A minibinder against a HicB-like antitoxin

The target is a HicB-like antitoxin domain-containing protein from Brevundimonas: MATRTYIAVVEESSQGGYGVWFPDLPGCVSAGDDLDEACTNAVEALSLHLDGMIEDGQEPPEARSMDQVDKDLDKPAGRFIYSAITAEVEDDGERVNVYLPKSLLTQIKRFGERTGIDNRSTFLRLAARQYLNFERGGETVKIKASRTMSGVRVKPKGKKAEAAS

The starting design is a helical minibinder of 85 residues: MKKKRKSESSSYWEKQMRNIIEVLLPLAPAEGMPPEDEEELRRLKEKPLDDFTSQDYQLITELMFALGISSRELRKKVKEYRRRR

Backbone model:
């Protein structure tokens, strides 16, 4: 199991929260109502993004240091900070044969149809990761509960309303 | 001429960004995004990633925040969008 750390840009939203994007990972984005939530959501976003890249057969790019990012970044006009976000990255896989009960395979298939995880290997990889994290005890449970409870909605002050001009 | 190797990686990222914008853009009017920002977001679909500015990323994250969409939800929508091809 390897970890990868990427520099994120965390900036205040005009609507009272925070947006997060990664200069080295175009398309890896997240948001949150406050800084803690935005950064916690960014860990999940990074993990999902890296998993998706590997699933698509792409090698995650090399992460630049904060100094390198800061030197080259077209900096936001408003307030922002850098944050180092770390996620676990799966190594290259090997093809393995497994035996699973037919009823379990049916349940996995139904789960994929409901959730969009339409690859059995992807399901098994995520499930194994989850079980291994559970074996490390309550720290995993606390982390998930914190992130789950903070996934809230749109702030009422969506500004930049339609310009009359 | 073997821009293909680098072009393939670049093309992957640009396609991923385009897919994200395609999923988010139809939802923008309901959140009151100014027409000029909506048009700019539409232009990002064809913009080379090397040319993206911080403001370009801000348009995306601001919309994501306004919609209350999680990264997991966004990834799900993108996968559904890709499947239709």
């Amino acid at each position: 199991m390897a970890t990868r750390t990427y520099i994120a840009v965390v900036e205040e939203s005009s609507q009272g929260g925070y947006g997060v994007w990664f200069p080295d990972l175009p398309g890896c984005v997240s948001a949150g109502d406050d800084l803690d939530e935005a950064c916690t959501n960014a860990v999940e976003a990074l993990s999902l993004h890296l998993d998706g890249m590997i699933e698509d057969g792409q090698e995650p790019p090399e992460a630049r240091s904060m100094d390198q990012v800061d030197k080259d970044l077209d900096k936001p006009a408003g307030r922002f900070i850098y944050s180092a976000i770390t996620a676990e990255v799966e190594d290259d896989g090997e093809r393995v044969n497994v035996y699973l009960p037919k009823s379990l395979l049916t349940q996995i298939k139904r789960f994929g149809e409901r959730t969009g995880i339409d690859n059995r290997s992807t399901f098994l990889r995520l499930a194994a990761r989850q079980y291994l994290n559970f074996e490390r005890g309550g720290e995993t449970v606390k982390i998930k509960a914190s992130r789950t409870m903070s996934g809230v909605r749109v702030k009422p002050k969506g500004k930049k309303a339609e310009a009359a001009s | 001429m073997k821009k293909k190797r680098k072009s393939e990686s670049s093309s992957y990222w640009e396609k991923q960004m385009r897919n994200i914008i395609e999923v988010l853009l139809p939802l923008a009017p309901a959140e009151g995004m100014p027409p000029e920002d909506e048009e700019e977001l539409r232009r990002l679909k064809e913009k080379p990633l090397d040319d993206f500015t911080s403001q370009d990323y801000q348009l995306i994250t601001e919309l994501m925040f306004a919609l209350g969409i999680s990264s997991r939800e966004l990834r799900k929508k993108v996968k559904e969008y890709r499947r239709r091809r």

The site on the target has a strand face, including G19, W21 and V29, a loop around P26, and a helix running through E44, L48 and D56. The binder lays helix 3 on the strands, helix 1 by the loop and helix 4 along the target helix. All structures here are computed, and each reported effect rests on a model's assessment of the interface, not on a measurement. Every variant is compared with the template, the best design so far, and every swap is in the binder.

After T61->A, the predicted affinity for the target is lower. In helix 3, threonine rests on target G19, W21 and V29, whereas alanine reaches only G19. The binder shifts, and its S54 and E62 lose hydrogen bonds. Glycine leaves room on a strand surface, and alanine is probably too small to fill it.

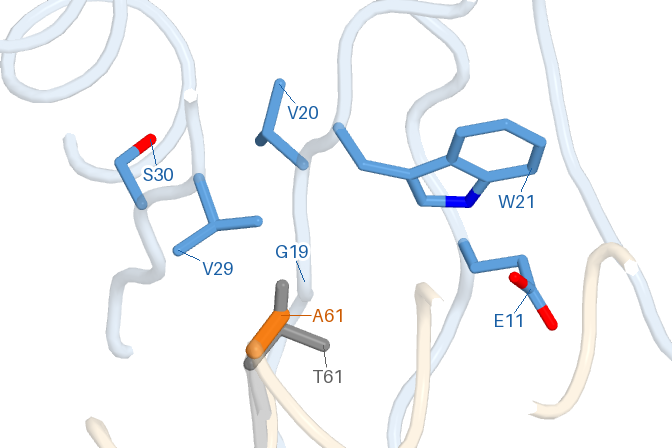
T61->A near target G19, W21 and V29, with the old side chain gray, the new one orange and target residues blue. Only one of the repeated predictions is pictured each time, with dashes for its possible hydrogen bonds; a bond that most other predictions lack is treated as absent in the text.

As for R83->H, the binder is predicted to bind about as well as before, and the swap is not kept. This helix 4 arginine forms a salt bridge with target D118, while histidine finds no lasting partner and the binder moves. The ion pair, outside the main site, appears dispensable.

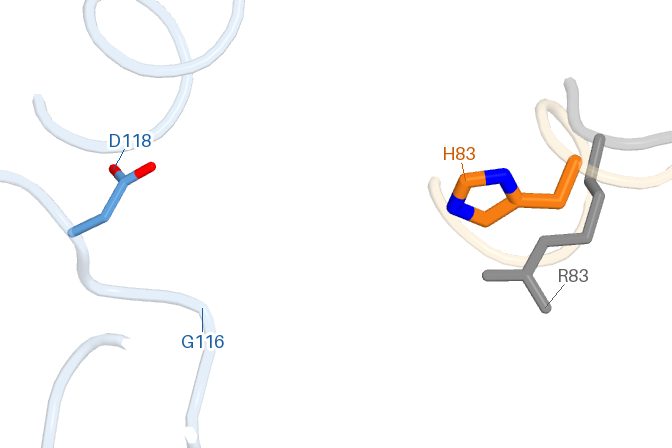
R83->H with target G116 and D118.

The likely effect of A66->W/R72->M/R82->E is that binding gets much weaker. Tryptophan in helix 3 gains packing on target Q15, but binder F65 loses its own contact there as the pose changes. In helix 4, M72 stays against target L48 without the salt bridge to E44, and E82 gives up the bridge to target D56. Lost charge pairing is a plausible cause, though no single swap can be blamed.

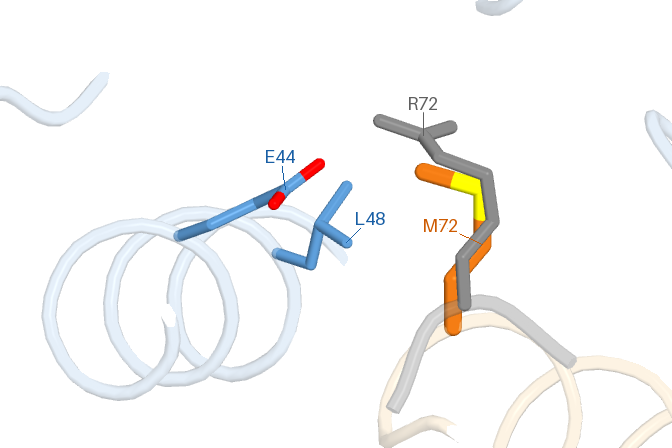
R72->M with target E44 and L48.

For the I20->A variant, modelled binding is far weaker than that of the template. The helix 1 isoleucine covers target G27, and with alanine the model cannot place the binder reliably. A large nonpolar side chain may be needed to reach the backbone that this glycine exposes.

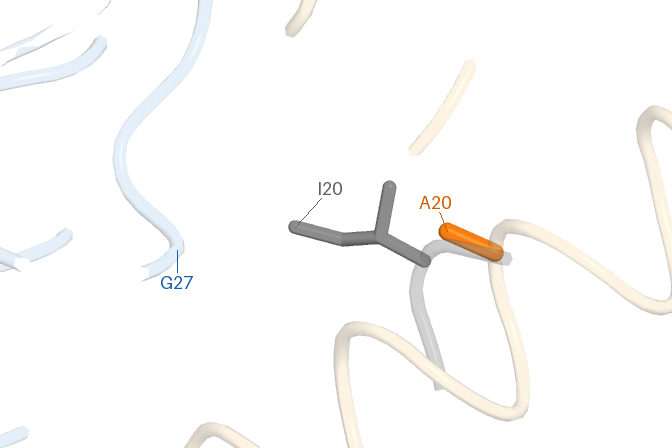
I20->A with target G27.

After G68->Y, the computed affinity drops sharply, and no dependable binding arrangement emerges. The glycine lies in the loop after helix 3 and has no persistent target contact, so lost contacts cannot explain the result. The loop may need a backbone shape that glycine allows, or lack room for a ring.

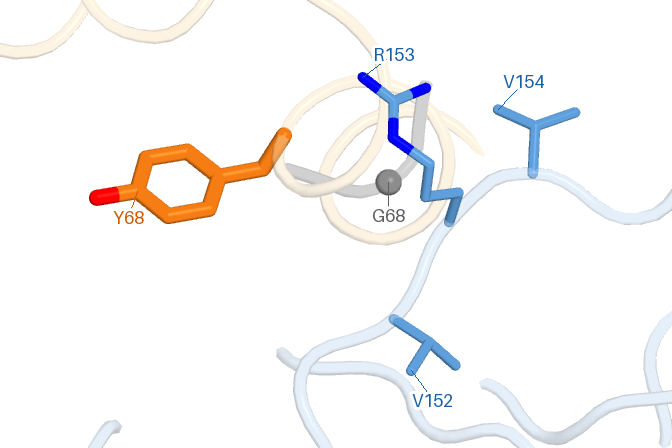
G68->Y, laid onto the earlier design's pose, with target V152, R153 and V154.

With F65->D, the binder ends up binding far worse in the prediction. The helix 3 phenylalanine spreads over target Q15, G17, A31 and G32, while the aspartate variant has no convincing pose. A short, acidic side chain would cover little of this patch and could be repelled by target D33 nearby.

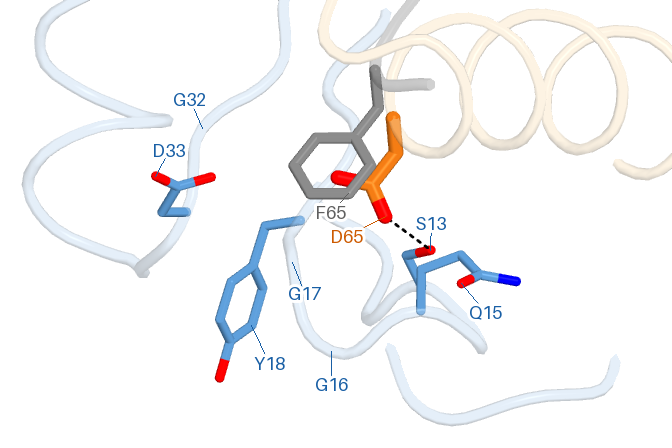
F65->D with target Q15, G17, G32 and D33.

The expected effect of S71->L is a large loss of binding, again leaving the binder's placement uncertain. In helix 4, serine hydrogen-bonds to the backbone of target V29 and sits against A45. Leucine cannot make that bond and probably crowds a close approach between the chains.

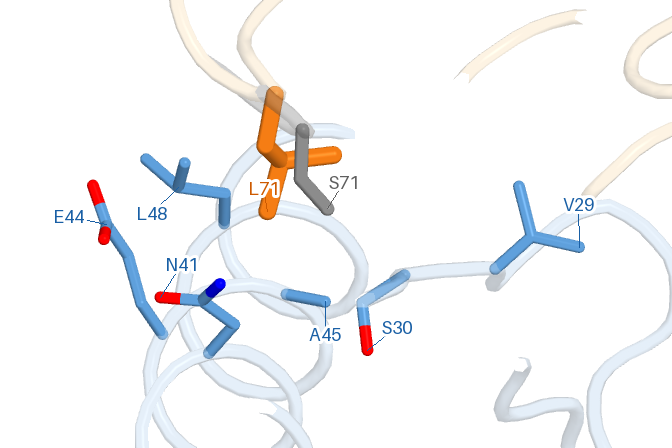
S71->L with target V29, S30, A45 and L48.

The R75->M variant has predicted binding on par with the template, which stays unchanged. The helix 4 arginine bonds to the backbone of target L48 and pairs with E55, and methionine replaces neither interaction. Exposed polar contacts often yield little because water competes for the same groups, which may apply here.

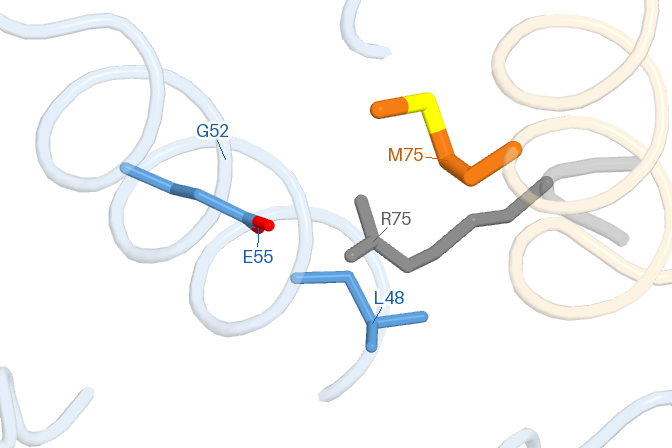
R75->M with target L48, G52 and E55.

After E31->Y/M33->K/K79->N, the modelled affinity is about the same, and none of the swaps is retained. Position 31, in helix 1, gives up a glancing contact with target V154, and K33 in the following loop only grazes target Q15. In helix 4, N79 loses the lysine's hydrogen bond to the backbone of target G116. Although the binder shifts, these positions seem peripheral.

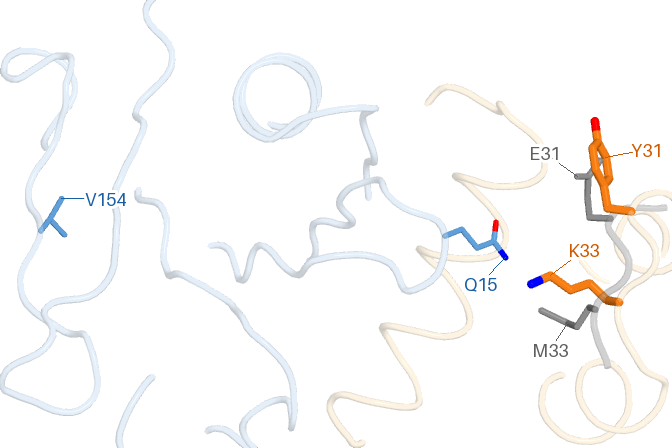
E31->Y and M33->K with target Q15 and V154.

As for F65->R, predicted binding ends up about where it was, so the template keeps phenylalanine. Arginine still lies on target G17 and A31 and adds a salt bridge to D33, but the binder moves and its S54 loses contacts with target W21, D74 and K75. Gains and losses may cancel. Unlike aspartate, arginine offers both a long packing surface and a complementary charge.

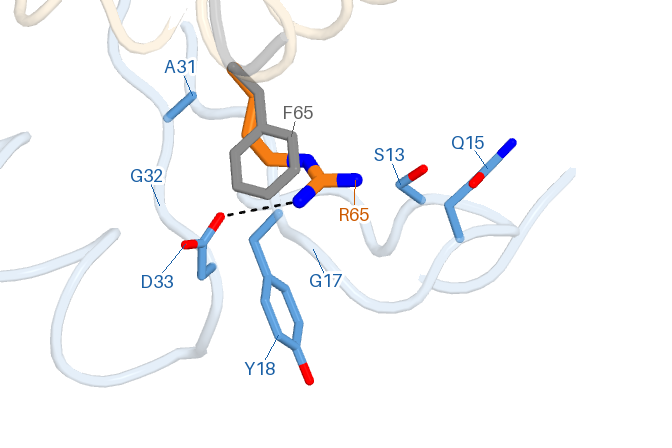
F65->R with target G17, A31 and D33, the old binder laid onto the new pose.

The likely effect of W13->F is that binding gets stronger, and this variant becomes the template. In helix 1, phenylalanine keeps the tryptophan's packing on target L25, P26, M53 and P61, dropping the contact with H49. The pose adjusts, so the smaller ring may seat better in this nonpolar pocket, though the contacts alone do not explain the gain.

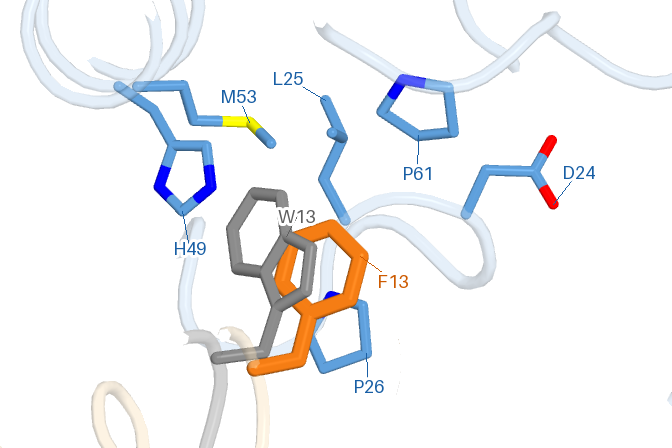
W13->F with target L25, P26, H49, M53 and P61.

For Y12->K/I20->V/A66->M, computed binding is far weaker than that of the template. In helix 1, tyrosine packs on target M53, D56 and Q58 and hydrogen-bonds to D56, while lysine keeps only Q58. V20 still meets target G27, and M66 settles on target Q15. The binder shifts and its F13 leaves target L25. A loosened helix 1 could be responsible, but the swaps are not tested separately.

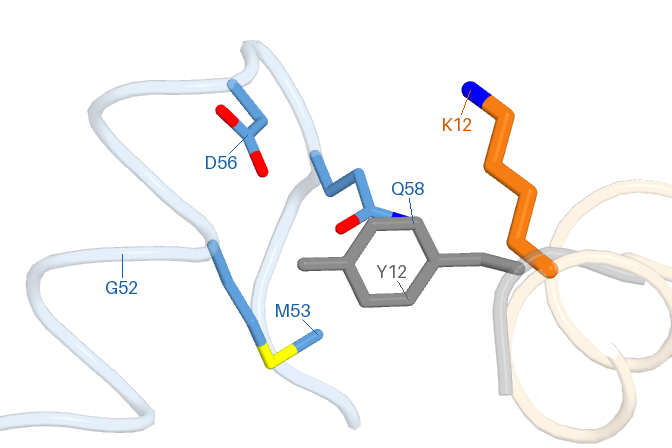
Y12->K with target M53, D56 and Q58.

After S9->N/Y57->F/F65->R, the predicted affinity is higher, and all three swaps enter the template. In helix 1, where serine only brushes target Q58, asparagine hydrogen-bonds to the backbone of target E59. In helix 3, F57 packs on target W21 as tyrosine did. R65 covers target G17 and A31, pairs with D33 and bonds to the backbone of G16. Meanwhile binder S54 and T61 lose touch with target W21. Since F65->R alone made little difference on an earlier template, the credit belongs to the combination.

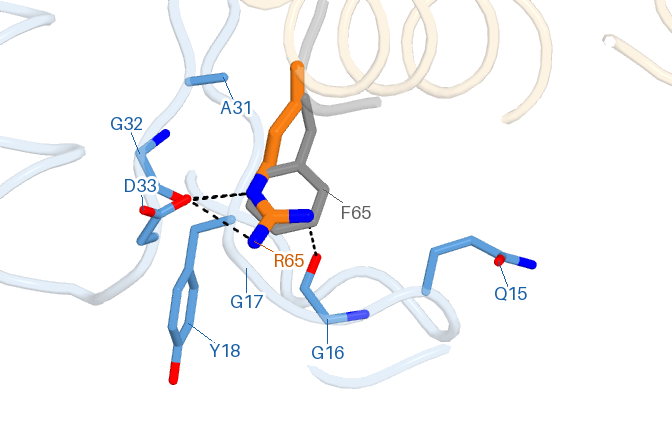
F65->R with target G16, G17, A31 and D33.

With F13->I, the binder is expected to bind worse. Of target L25, P26, M53 and P61, isoleucine touches only P26, and new contacts from binder Q58 and I60 do not compensate. Nonpolar character alone seems insufficient, perhaps because a side chain branched near its backbone cannot span the pocket.

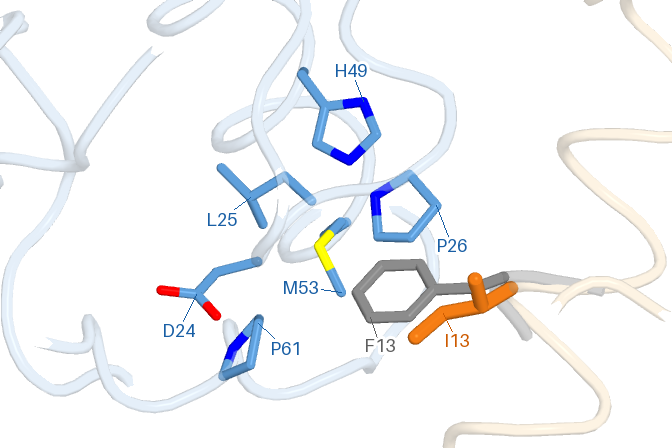
F13->I with target L25, P26, M53 and P61.

The likely effect of F13->Q/E31->K/I69->V is that binding gets neither stronger nor weaker, and the template stands. Glutamine keeps target L25 and P26, exchanging M53 and P61 for hydrogen bonds to H49 and the G27 backbone. Position 31 and loop position 69 have no stable target contact before or after. Binder I20 loses its packing, and S54 and S71 lose hydrogen bonds. The pocket's polar edge may offer an alternative to aromatic packing, although the accompanying swaps leave this uncertain.

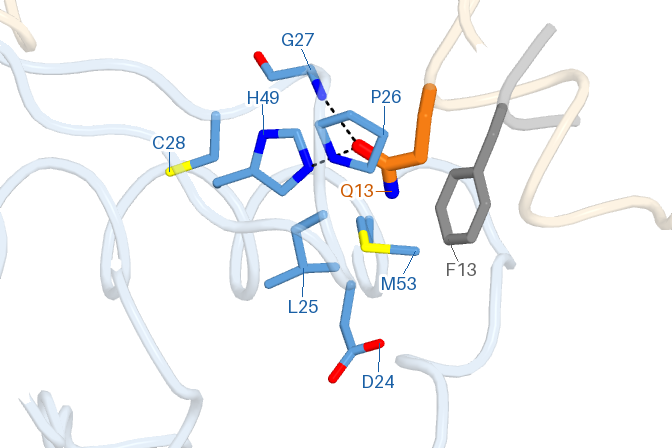
F13->Q with target L25, P26, G27 and H49.

The Q16->T/I20->K/E22->N variant, altered only in helix 1, has modelled binding far below that of the template. Position 16 skims target H49 with either residue, and position 22 stays clear of the target. K20 trades packing on target G27 for a hydrogen bond to its backbone, while binder S54 loses a bond to target D74. Given the I20->A result, position 20 is the main suspect, since a charged group is costly to remove from water.

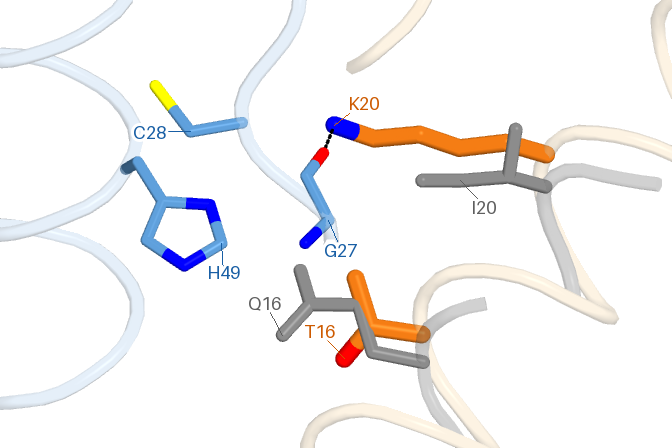
I20->K and Q16->T with target G27, C28 and H49.

After S54->P, the computed affinity is essentially unchanged, and the swap is not adopted. In helix 3, serine hydrogen-bonds with target D74 and rests on P76. Proline has neither a hydroxyl nor a backbone NH, but packs on target W21, D74 and P76, and binder Q58 gains a bond to the backbone of target E12. These gains seem to offset the lost bonds.

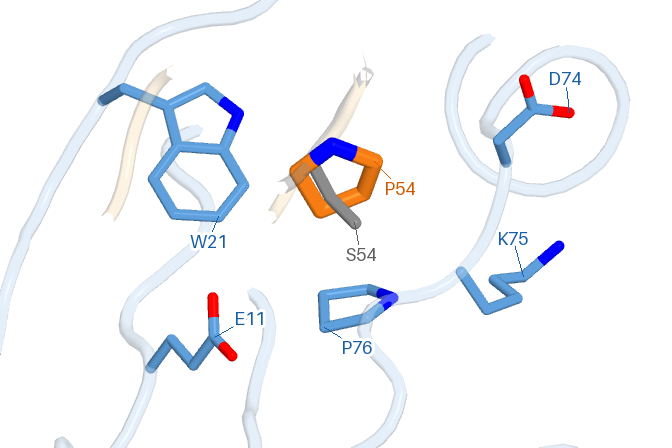
S54->P with target W21, D74 and P76.

The best design overall carries S9->N/W13->F/Y57->F/F65->R. It has a confidently modelled interface and is predicted to bind far better than the starting design: MKKKRKSENSSYFEKQMRNIIEVLLPLAPAEGMPPEDEEELRRLKEKPLDDFTSQDFQLITELMRALGISSRELRKKVKEYRRRR

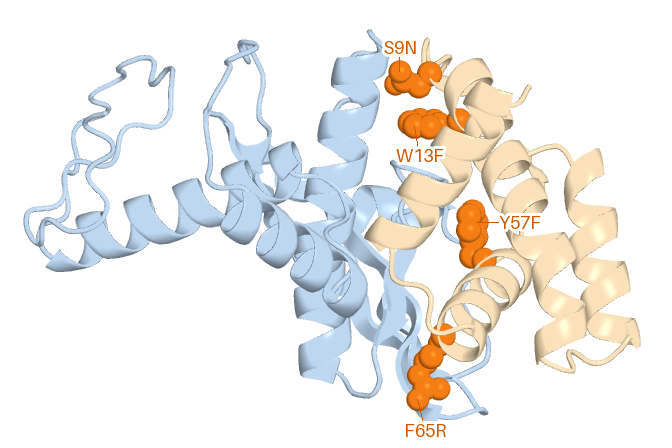
The final complex, with the target pale blue, the binder pale orange and side chains that differ from the start as orange spheres.

For this target, the predictions favor close packing over the site's glycines and nonpolar patches. That means isoleucine at binder position 20 over target G27, threonine at 61 over G19 and V29, and a long or broad side chain at 65, where arginine can also pair with target D33. At binder 13, phenylalanine suits the pocket by target P26 better than tryptophan or isoleucine, with glutamine a possible polar alternative. Binder 71 appears to need a small hydrogen-bonding residue, and 68 is best left as glycine. Evidence from combined swaps also supports N9, Y12, F57, R72 and R82 in the binder, whereas its positions 54, 75, 79 and 83 tolerate the changes tried. The predictions argue against alanine at 20 or 61, an acid at 65, and bulk at 68 or 71.